The target is a thioredoxin-like fold domain-containing protein from Calditrichota.

Target sequence: MFKPYGLDMEAVETKFSALKNEVKLIFFTRESQCIHCKEAKRLYERLASVTHKIKYEKYNFAINAEKDREYNVFAVPALAIIGAKDYGIRYYGYPHGTELNNFIDDLIYVSRAENKLAPKVMRKIQELQKETQLKIFISPVCPYSLSVAKLGLKLAVASDQIRVDIIDAMEFLEIAEKYHVRGIPMTVVNEENSFYGALDDEEYVDALLKLA

Starting nanobody, numbered sequentially along the chain: QVQLVESGGGSVQAGGSLRLSCAASGSLANIALFGWFRQAPGKEREGVAALKVSSGTTYYANSVKGRFTVSLDNAKNTVYLQMNSLKPEDTALYYCAAVELSPGGGGFSRFRLYWGQGTQVTVSA

Structure prediction before any mutation:
């Protein structure tokens, strides 16, 4: 069995049978001065080769500056994950190793766009009346941080008011320093206030609403 | 309580080699990653290479892949950057960085970033 790039492509093909709407992977890269850009490009091209429901576009960060602004991307490697519409989901880093399956599941969630949040949580986020940007700092060695990133993704799909930047703090050390990341997971709300920890869905939304 | 001291910088002609060292000291048990960064005059600091301590996995910027090698000597707590086939574009102040990631309980990890003072690499045409 061939597992190029650490993926079991047969398992990926099986998971991708659950895709519904087309998912566009809009990758922002740099020709030099980018750790992992080559590996990320290979991954996303490979995923798009598996199914017609995964589309791939690539832009050179800063050279295609109008695209950086259009997609609100500020660093590389970065991925805009676009489903039936742009839910405001941006991923900074590149999924590899044990986090690849979680990333595949995230693509399926965006593709299907079916609410998996409890009704109480949904009612709370539907009360949000202000545009809200989340930066969620994660690390693959902290599994609770991946679950918080998935919650952020679900919230962005559920609410037109929520945009989410999921940031691998280990890959973006200078960004982690800029936001004073002292723990993982950490959520920054609207560039101003932050909170730590893997809260359950309701506690997370309560913390978010308090700071939005 | 982690200190990083770089050494091994200097001047070299294009095509030459240098080996940078980063001696780490202090409380090192929870260091998850060592990295090398560089900053050329008038440019932003950029990542060059990284090593994940738990797996030994290494990562490289495309501009240095195949020319630079990062390694860790656990016995000496020293991270190396072997730089071969140097180009004038590699001229920069090179920094060592370390990331401490330690248990905080309840699905929370403490995150600390440490930097060294830097060592100058100058590559002449």
């Amino acid at each position: 069995m061939f597992k190029p790039y650490g993926l079991d492509m047969e398992a990926v093909e099986t998971k991708f049978s659950a895709l519904k709407n087309e998912v566009k992977l809009i990758f922002f890269t740099r020709e030099s001065q980018c750790i992992h850009c080559k590996e990320a490009k290979r991954l996303y091209e490979r995923l798009a080769s598996v199914t017609h429901k995964i589309k791939y576009e690539k832009y050179n960060f800063a050279i295609n500056a109008e695209k950086d602004r259009e997609y609100n991307v500020f660093a590389v490697p970065a991925l805009a994950i676009i489903g039936a519409k742009d839910y405001g989901i941006r991923y900074y880093g590149y999924p590899h190793g044990t986090e690849l399956n979680n990333f595949i599941d995230d693509l399926i969630y965006v593709s299907r766009a079916e609410n998996k949040l409890a009704p109480k949580v949904m009612r709370k986020i539907q009360e949000l009346q202000k545009e809200t940007q989340l930066k969620i700092f994660i690390s693959p060695v902290c599994p609770y941080s991946l679950s918080v990133a998935k919650l952020g993704l679900k919230l962005a799909v559920a609410s037109d008011q929520i945009r989410v930047d999921i940031i691998d703090a280990m890959e973006f050390l200078e960004i982690a320093e800029k936001y004073h990341v002292r723990g993982i997971p950490m959520t920054v709300v609207n560039e101003e206030n932050s909170f730590y920890g893997a809260l359950d869905d309701e506690e997370y939304v309560d913390a978010l609403l308090k700071l939005a | 309580q982690v200190q990083l001291v770089e050494s091994g910088g200097g001047s070299v002609q294009a095509g030459g080699s240098l080996r940078l060292s980063c001696a780490a000291s202090g409380s090192l048990a929870n260091i998850a990653l060592f990295g090398w960064f560089r900053q050329a005059p008038g440019k932003e600091r950029e990542g060059v290479a990284a090593l994940k301590v738990s797996s030994g996995t290494t990562y490289y910027a495309n501009s240095v892949k195949g020319r630079f090698t990062v390694s860790l000597d656990n016995a000496k707590n020293t991270v190396y950057l072997q730089m071969n086939s140097l180009k004038p574009e590699d001229t920069a102040l090179y920094y060592c960085a370390a990331v401490e990631l330690s248990p905080g309980g309840g699905g929370f990890s403490r995150f600390r970033l440490y930097w060294g003072q830097g060592t100058q690499v100058t590559v002449s045409a």

All structures and binding effects described here, however plausible, are computed predictions and have not been measured.

## Variant 1: L101->S/F111->T

The nanobody carrying L101->S/F111->T is predicted to bind far worse than the starting design, which remains the parent sequence. Both positions lie in CDR3. L101 rests against target V141, while F111 fills a pocket lined by target A169, A176 and V181 through I184, and makes a backbone hydrogen bond with target R182. The variant cannot be placed reliably on the target. Small polar side chains probably leave these nonpolar surfaces uncovered, although the two effects cannot be separated.

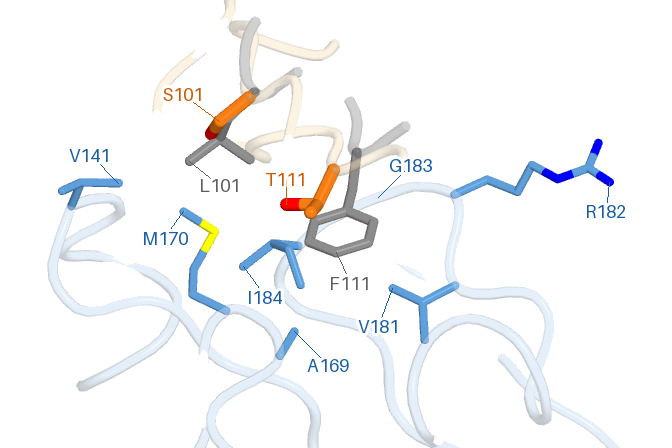
L101->S/F111->T is laid onto the parent's pose near target V141, A169 and I184, with old side chains gray, new ones orange and target residues blue. Here and below, any dashes link polar atoms that lie close in one sampled model; the text goes by what most predictions agree on, which may be fewer bonds.

## Variant 2: L101->E

With L101->E alone, predicted affinity falls sharply. Leucine offers target V141 a hydrophobic partner, whereas the glutamate variant has no dependable binding geometry. The likely cause is the cost of removing water from a carboxylate beside a nonpolar patch.

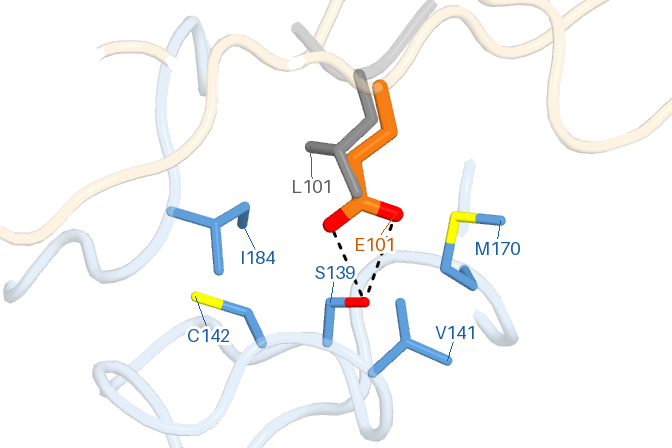
L101->E is shown with target S139, V141, C142 and M170.

## Variant 3: K52->R/F111->L

The pair K52->R/F111->L scores below the parent sequence. K52, in CDR2, donates a hydrogen bond to target H96, but the variant's placement is too uncertain to show whether arginine does the same. Leucine keeps position 111 hydrophobic yet may fill the pocket less completely than a flat ring. Either substitution could be responsible.

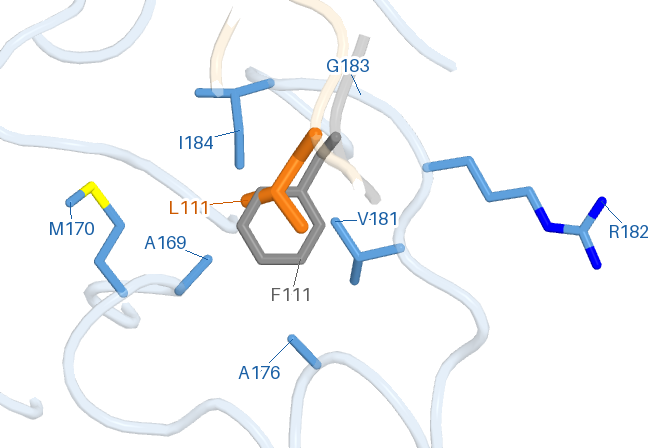
F111->L is shown among target A169, A176, V181 and I184.

## Variant 4: L33->M/F111->Y

Predicted affinity is essentially unchanged by L33->M/F111->Y, so the parent sequence stays. In CDR1, L33 touches target M170, and methionine extends that contact to target L173. Y111 occupies the pocket, keeps the backbone bond to target R182 and adds a hydrogen bond to the backbone of target A169. Binder A61 also meets target Q33. The pocket appears to accept tyrosine, although the added contacts bring no net benefit here.

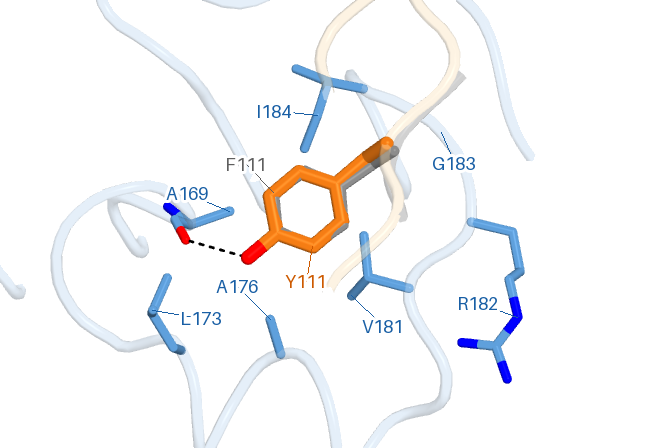
F111->Y is shown with target A169, L173, A176 and R182.

## Variant 5: F111->N/L113->A

The modelled interface deteriorates severely with F111->N/L113->A. In the parent sequence, CDR3 residue L113 lies against target L173 and E177, on a helix bordering the F111 pocket. No trustworthy pose emerges for the variant. Shrinking both side chains, and making one polar, plausibly removes much of a continuous hydrophobic surface.

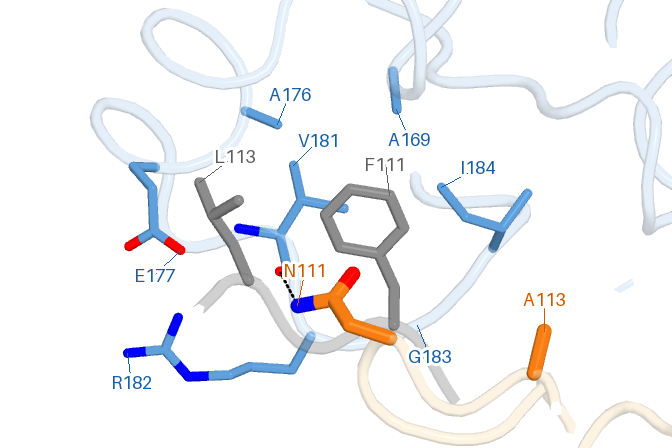
F111->N/L113->A is shown beside target A169, A176, E177 and V181.

## Variant 6: G107->T/F111->S

G107->T/F111->S scores far below the parent sequence. G107, in CDR3, only grazes target Y144, I184, P185 and A198, and the variant's own contacts cannot be assigned with confidence. Serine is probably too small and polar to replace the ring at 111, while threonine may restrict a loop shape that glycine permits.

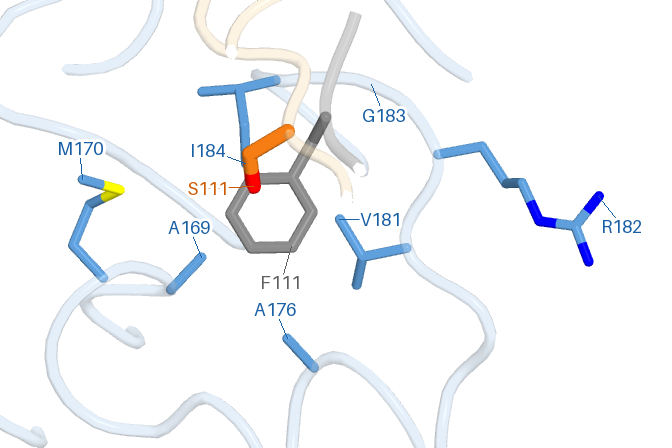
F111->S is laid onto the parent's pose among target A169, A176, V181 and I184.

## Variant 7: L33->Y

The single substitution L33->Y is predicted to bind worse. Tyrosine lies against target M170 just as leucine does, so the contacts do not explain the loss. One possibility is that the rigid ring is harder to accommodate at this CDR1 site.

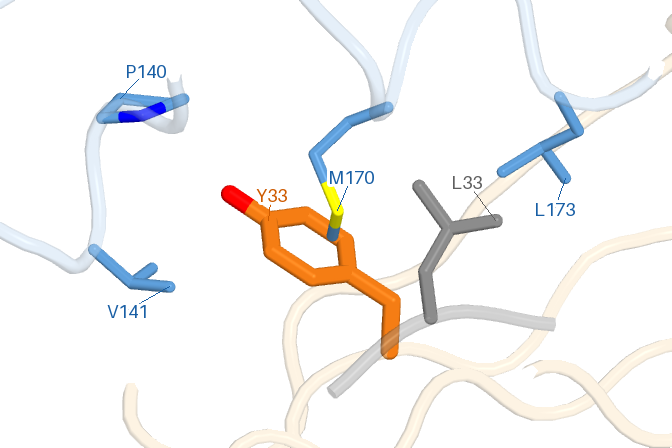
L33->Y is shown near target P140, V141, M170 and L173.

## Variant 8: V99->L/S109->G

Predicted affinity falls steeply with V99->L/S109->G. In the parent's CDR3, V99 sits against target M170 and L173, and the backbone of S109 hydrogen-bonds to that of target I184. The variant finds no convincing pose. Glycine can form the same bond, but its flexibility may make the loop costlier to order; alternatively, the larger leucine may crowd its neighbours.

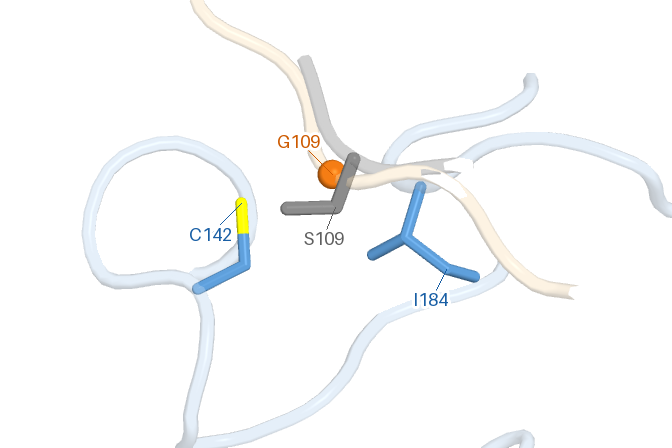
S109->G is shown with target C142 and I184.

## Variant 9: S109->Y

With S109->Y, the modelled interface improves, and the variant becomes the parent sequence. The backbone bond to target I184 survives, and the new ring reaches target C142, P143 and Y144. This added packing probably accounts for the gain, even though binder R112 now lies near the similarly charged target R182. A residue that binds through its backbone can still have an underused side chain.

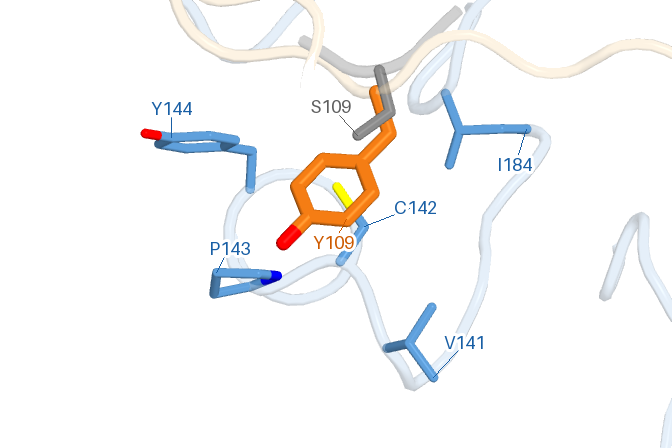
S109->Y is shown with target C142, P143, Y144 and I184.

## Variant 10: Y109->S/L113->T

The variant Y109->S/L113->T is predicted to bind far worse than the new parent sequence. Serine keeps the backbone bond but gives up the ring's contacts. T113 merely brushes target L173 and no longer packs against target E177, while binder W115 loses contact with target E174. Separation of binder R112 from target R182 does not compensate. Because the reversion only undoes the previous gain, the size of the loss suggests that threonine also suits position 113 poorly.

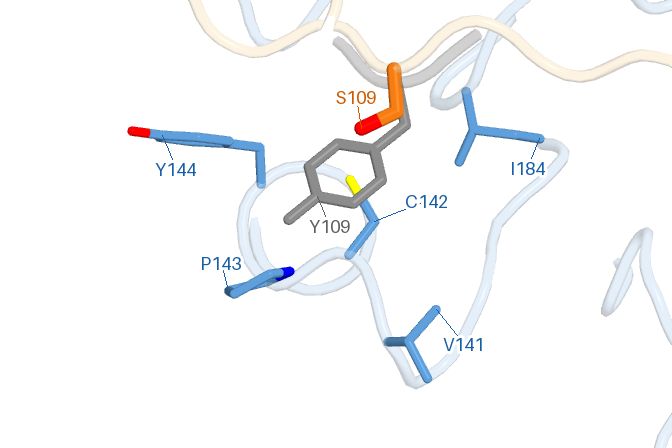
Y109->S is shown beside target C142, P143, Y144 and I184.

## Variant 11: K52->L/L113->I

Predicted affinity rises with K52->L/L113->I, and both substitutions are carried forward. L52 gives up the hydrogen bond to target H96 and makes only a glancing contact with target M170. I113 preserves the packing against target L173 and E177. Binder W115 now also leans on target E177, and binder R112 is no longer close to target R182. Isoleucine may fit the helix better, or removing lysine may ease a desolvation cost; the pair does not distinguish these explanations.

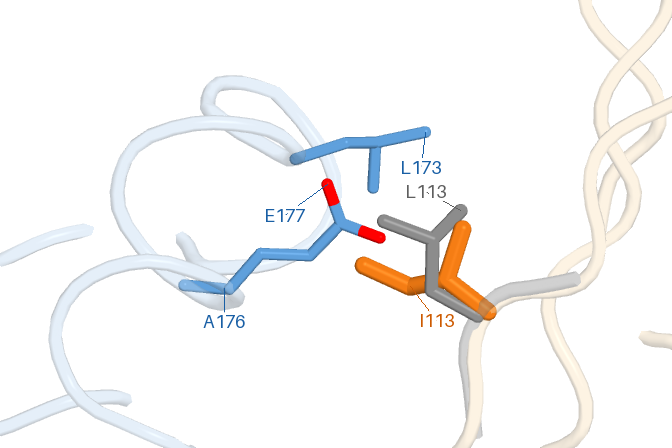
L113->I is shown against target L173, A176 and E177.

## Variant 12: L33->A/L52->S

L33->A/L52->S scores level with the parent sequence and is not adopted. A33 scarcely reaches target M170, and S52 has no persistent target contact. Binder V99, however, gains packing against M170, which may offset the loss. Neither position seems to require a large hydrophobic side chain.

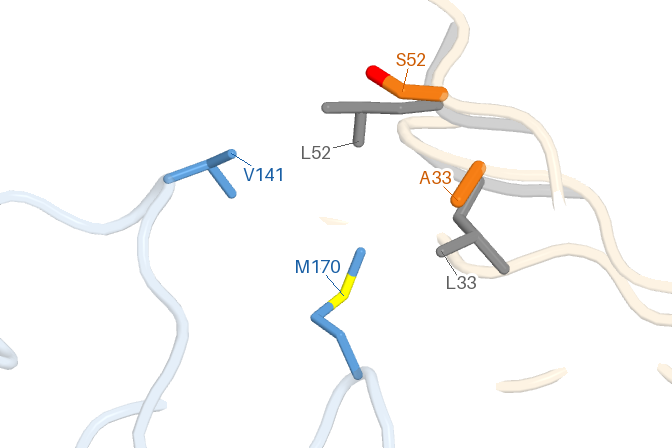
L33->A/L52->S is shown with target V141 and M170.

## Variant 13: L33->V/F108->M

With L33->V/F108->M, the modelled interface deteriorates. Valine still touches target M170, which binder L101 now contacts too. In CDR3, F108 skims target Y144, G183, I184, P185 and G197, whereas methionine settles against target G183 and Y196. Meanwhile, binder Y109 loses its contacts with target P143 and Y144. A shift in the loop may cost more than the new packing returns, but neither substitution is tested alone.

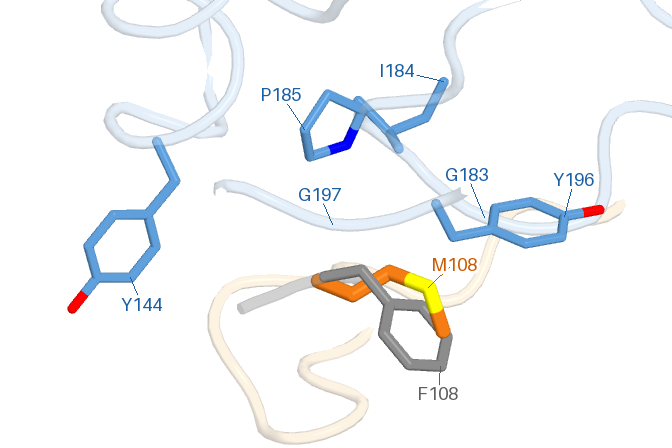
F108->M is shown with target Y144, G183, P185 and Y196.

## Variant 14: R112->K

R112->K leaves predicted affinity about where it was, and the parent sequence keeps arginine. Neither side chain holds a lasting contact with the target from this CDR3 position. Exchanging one positive residue for another therefore probably changes little that the target encounters.

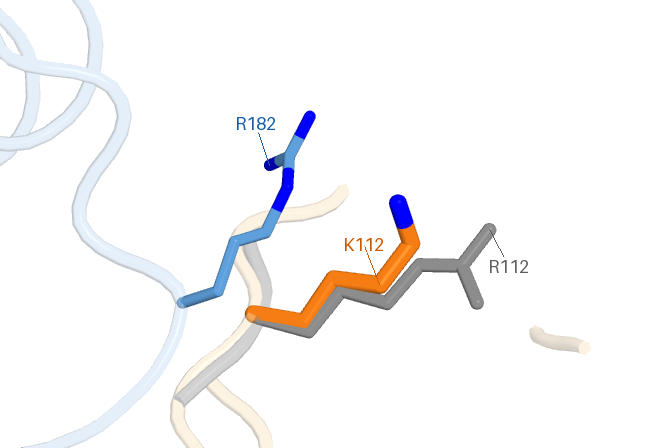
R112->K is shown with target R182.

## Variant 15: V99->E/F111->K

The combination V99->E/F111->K is predicted to bind far worse. It replaces the valine resting on target L173 and the ring enclosed by target A169, A176, V181, G183 and I184. No reliable complex results. Both sites are largely nonpolar, so burying a charge in either would be expected to carry a heavy penalty.

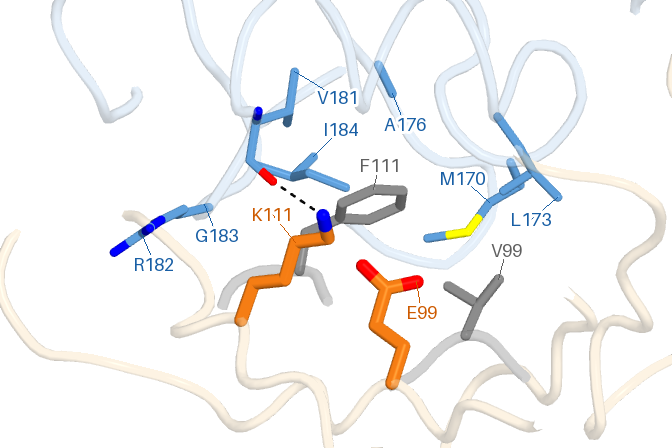
V99->E/F111->K is shown among target M170, L173, A176, V181 and I184.

## Variant 16: T57->A/A97->V

T57->A/A97->V scores above the parent sequence and replaces it. Position 57, in CDR2, has no stable target contact before or after. At the base of CDR3, A97 hardly reaches target L173, whereas valine packs against it. Filling that gap is the most direct explanation, although an indirect contribution from A57 cannot be excluded. The gain comes despite binder R112 again approaching target R182.

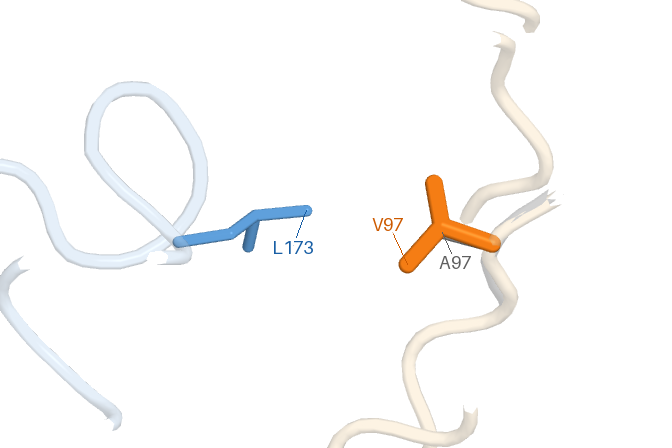
A97->V is shown next to target L173.

## Variant 17: L33->Q/F111->Y

With L33->Q/F111->Y, predicted affinity rises, and both substitutions are kept. Binder Q33 retains the packing against target M170 and adds a hydrogen bond to its backbone. Y111 preserves the pocket contacts and the backbone bond to target R182, while also bonding to the backbone of target A169. Elsewhere, binder G107 loses a backbone bond to target A198, and binder Y109 loses contact with target P143 and Y144.

The new hydrogen bonds plausibly outweigh these losses. Tyrosine brings no net gain alongside M33 in variant 4, which hints that glutamine matters, but the parent sequences differ too much to assign the credit.

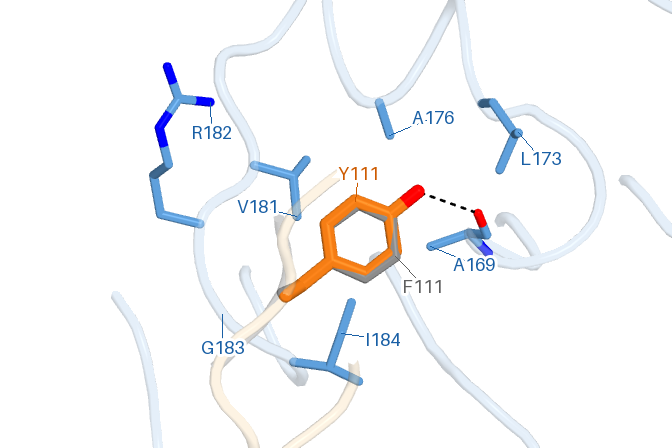
F111->Y is shown among target A169, A176, V181, R182 and I184.

## The resulting design

Variant 17 is the best design overall and is predicted to bind far better than the starting nanobody. It carries L33->Q/K52->L/T57->A/A97->V/S109->Y/F111->Y/L113->I.

Final sequence: QVQLVESGGGSVQAGGSLRLSCAASGSLANIAQFGWFRQAPGKEREGVAALLVSSGATYYANSVKGRFTVSLDNAKNTVYLQMNSLKPEDTALYYCVAVELSPGGGGFYRYRIYWGQGTQVTVSA

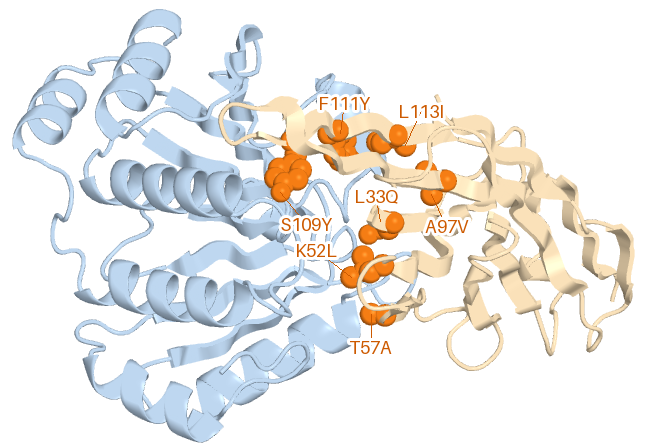
The whole final complex is shown with the target pale blue, the binder pale orange and side chains that differ from the start as orange spheres.

The predictions favor a binder whose CDR3 pairs with the target backbone, from position 109 to target I184 and from 111 to target R182, with aromatic side chains at both positions. Tyrosine at 109 covers target C142, and phenylalanine or tyrosine at 111 fills the pocket between target A169, A176 and V181. Around these anchors, the models prefer aliphatic residues: V97, V99 and I113 against target L173, and L101 against target V141 and M170. Binder F108 adds packing on target G183 and I184. The unaltered framework supports the interface through F37 on target L173, a salt bridge from R45 to target E174, and a hydrogen bond from W115 to target E177.

Polar groups appear most useful where they reach target backbone without sacrificing packing, as binder Q33 and Y111 do. Binder positions 52, 57 and 112 seem less demanding. The predictions disfavor glutamate at 101 and tyrosine at 33. On the less certain evidence of paired substitutions, they also argue against a charge at 99, a small or polar residue at 113 and, most consistently, loss of the aromatic ring at 111.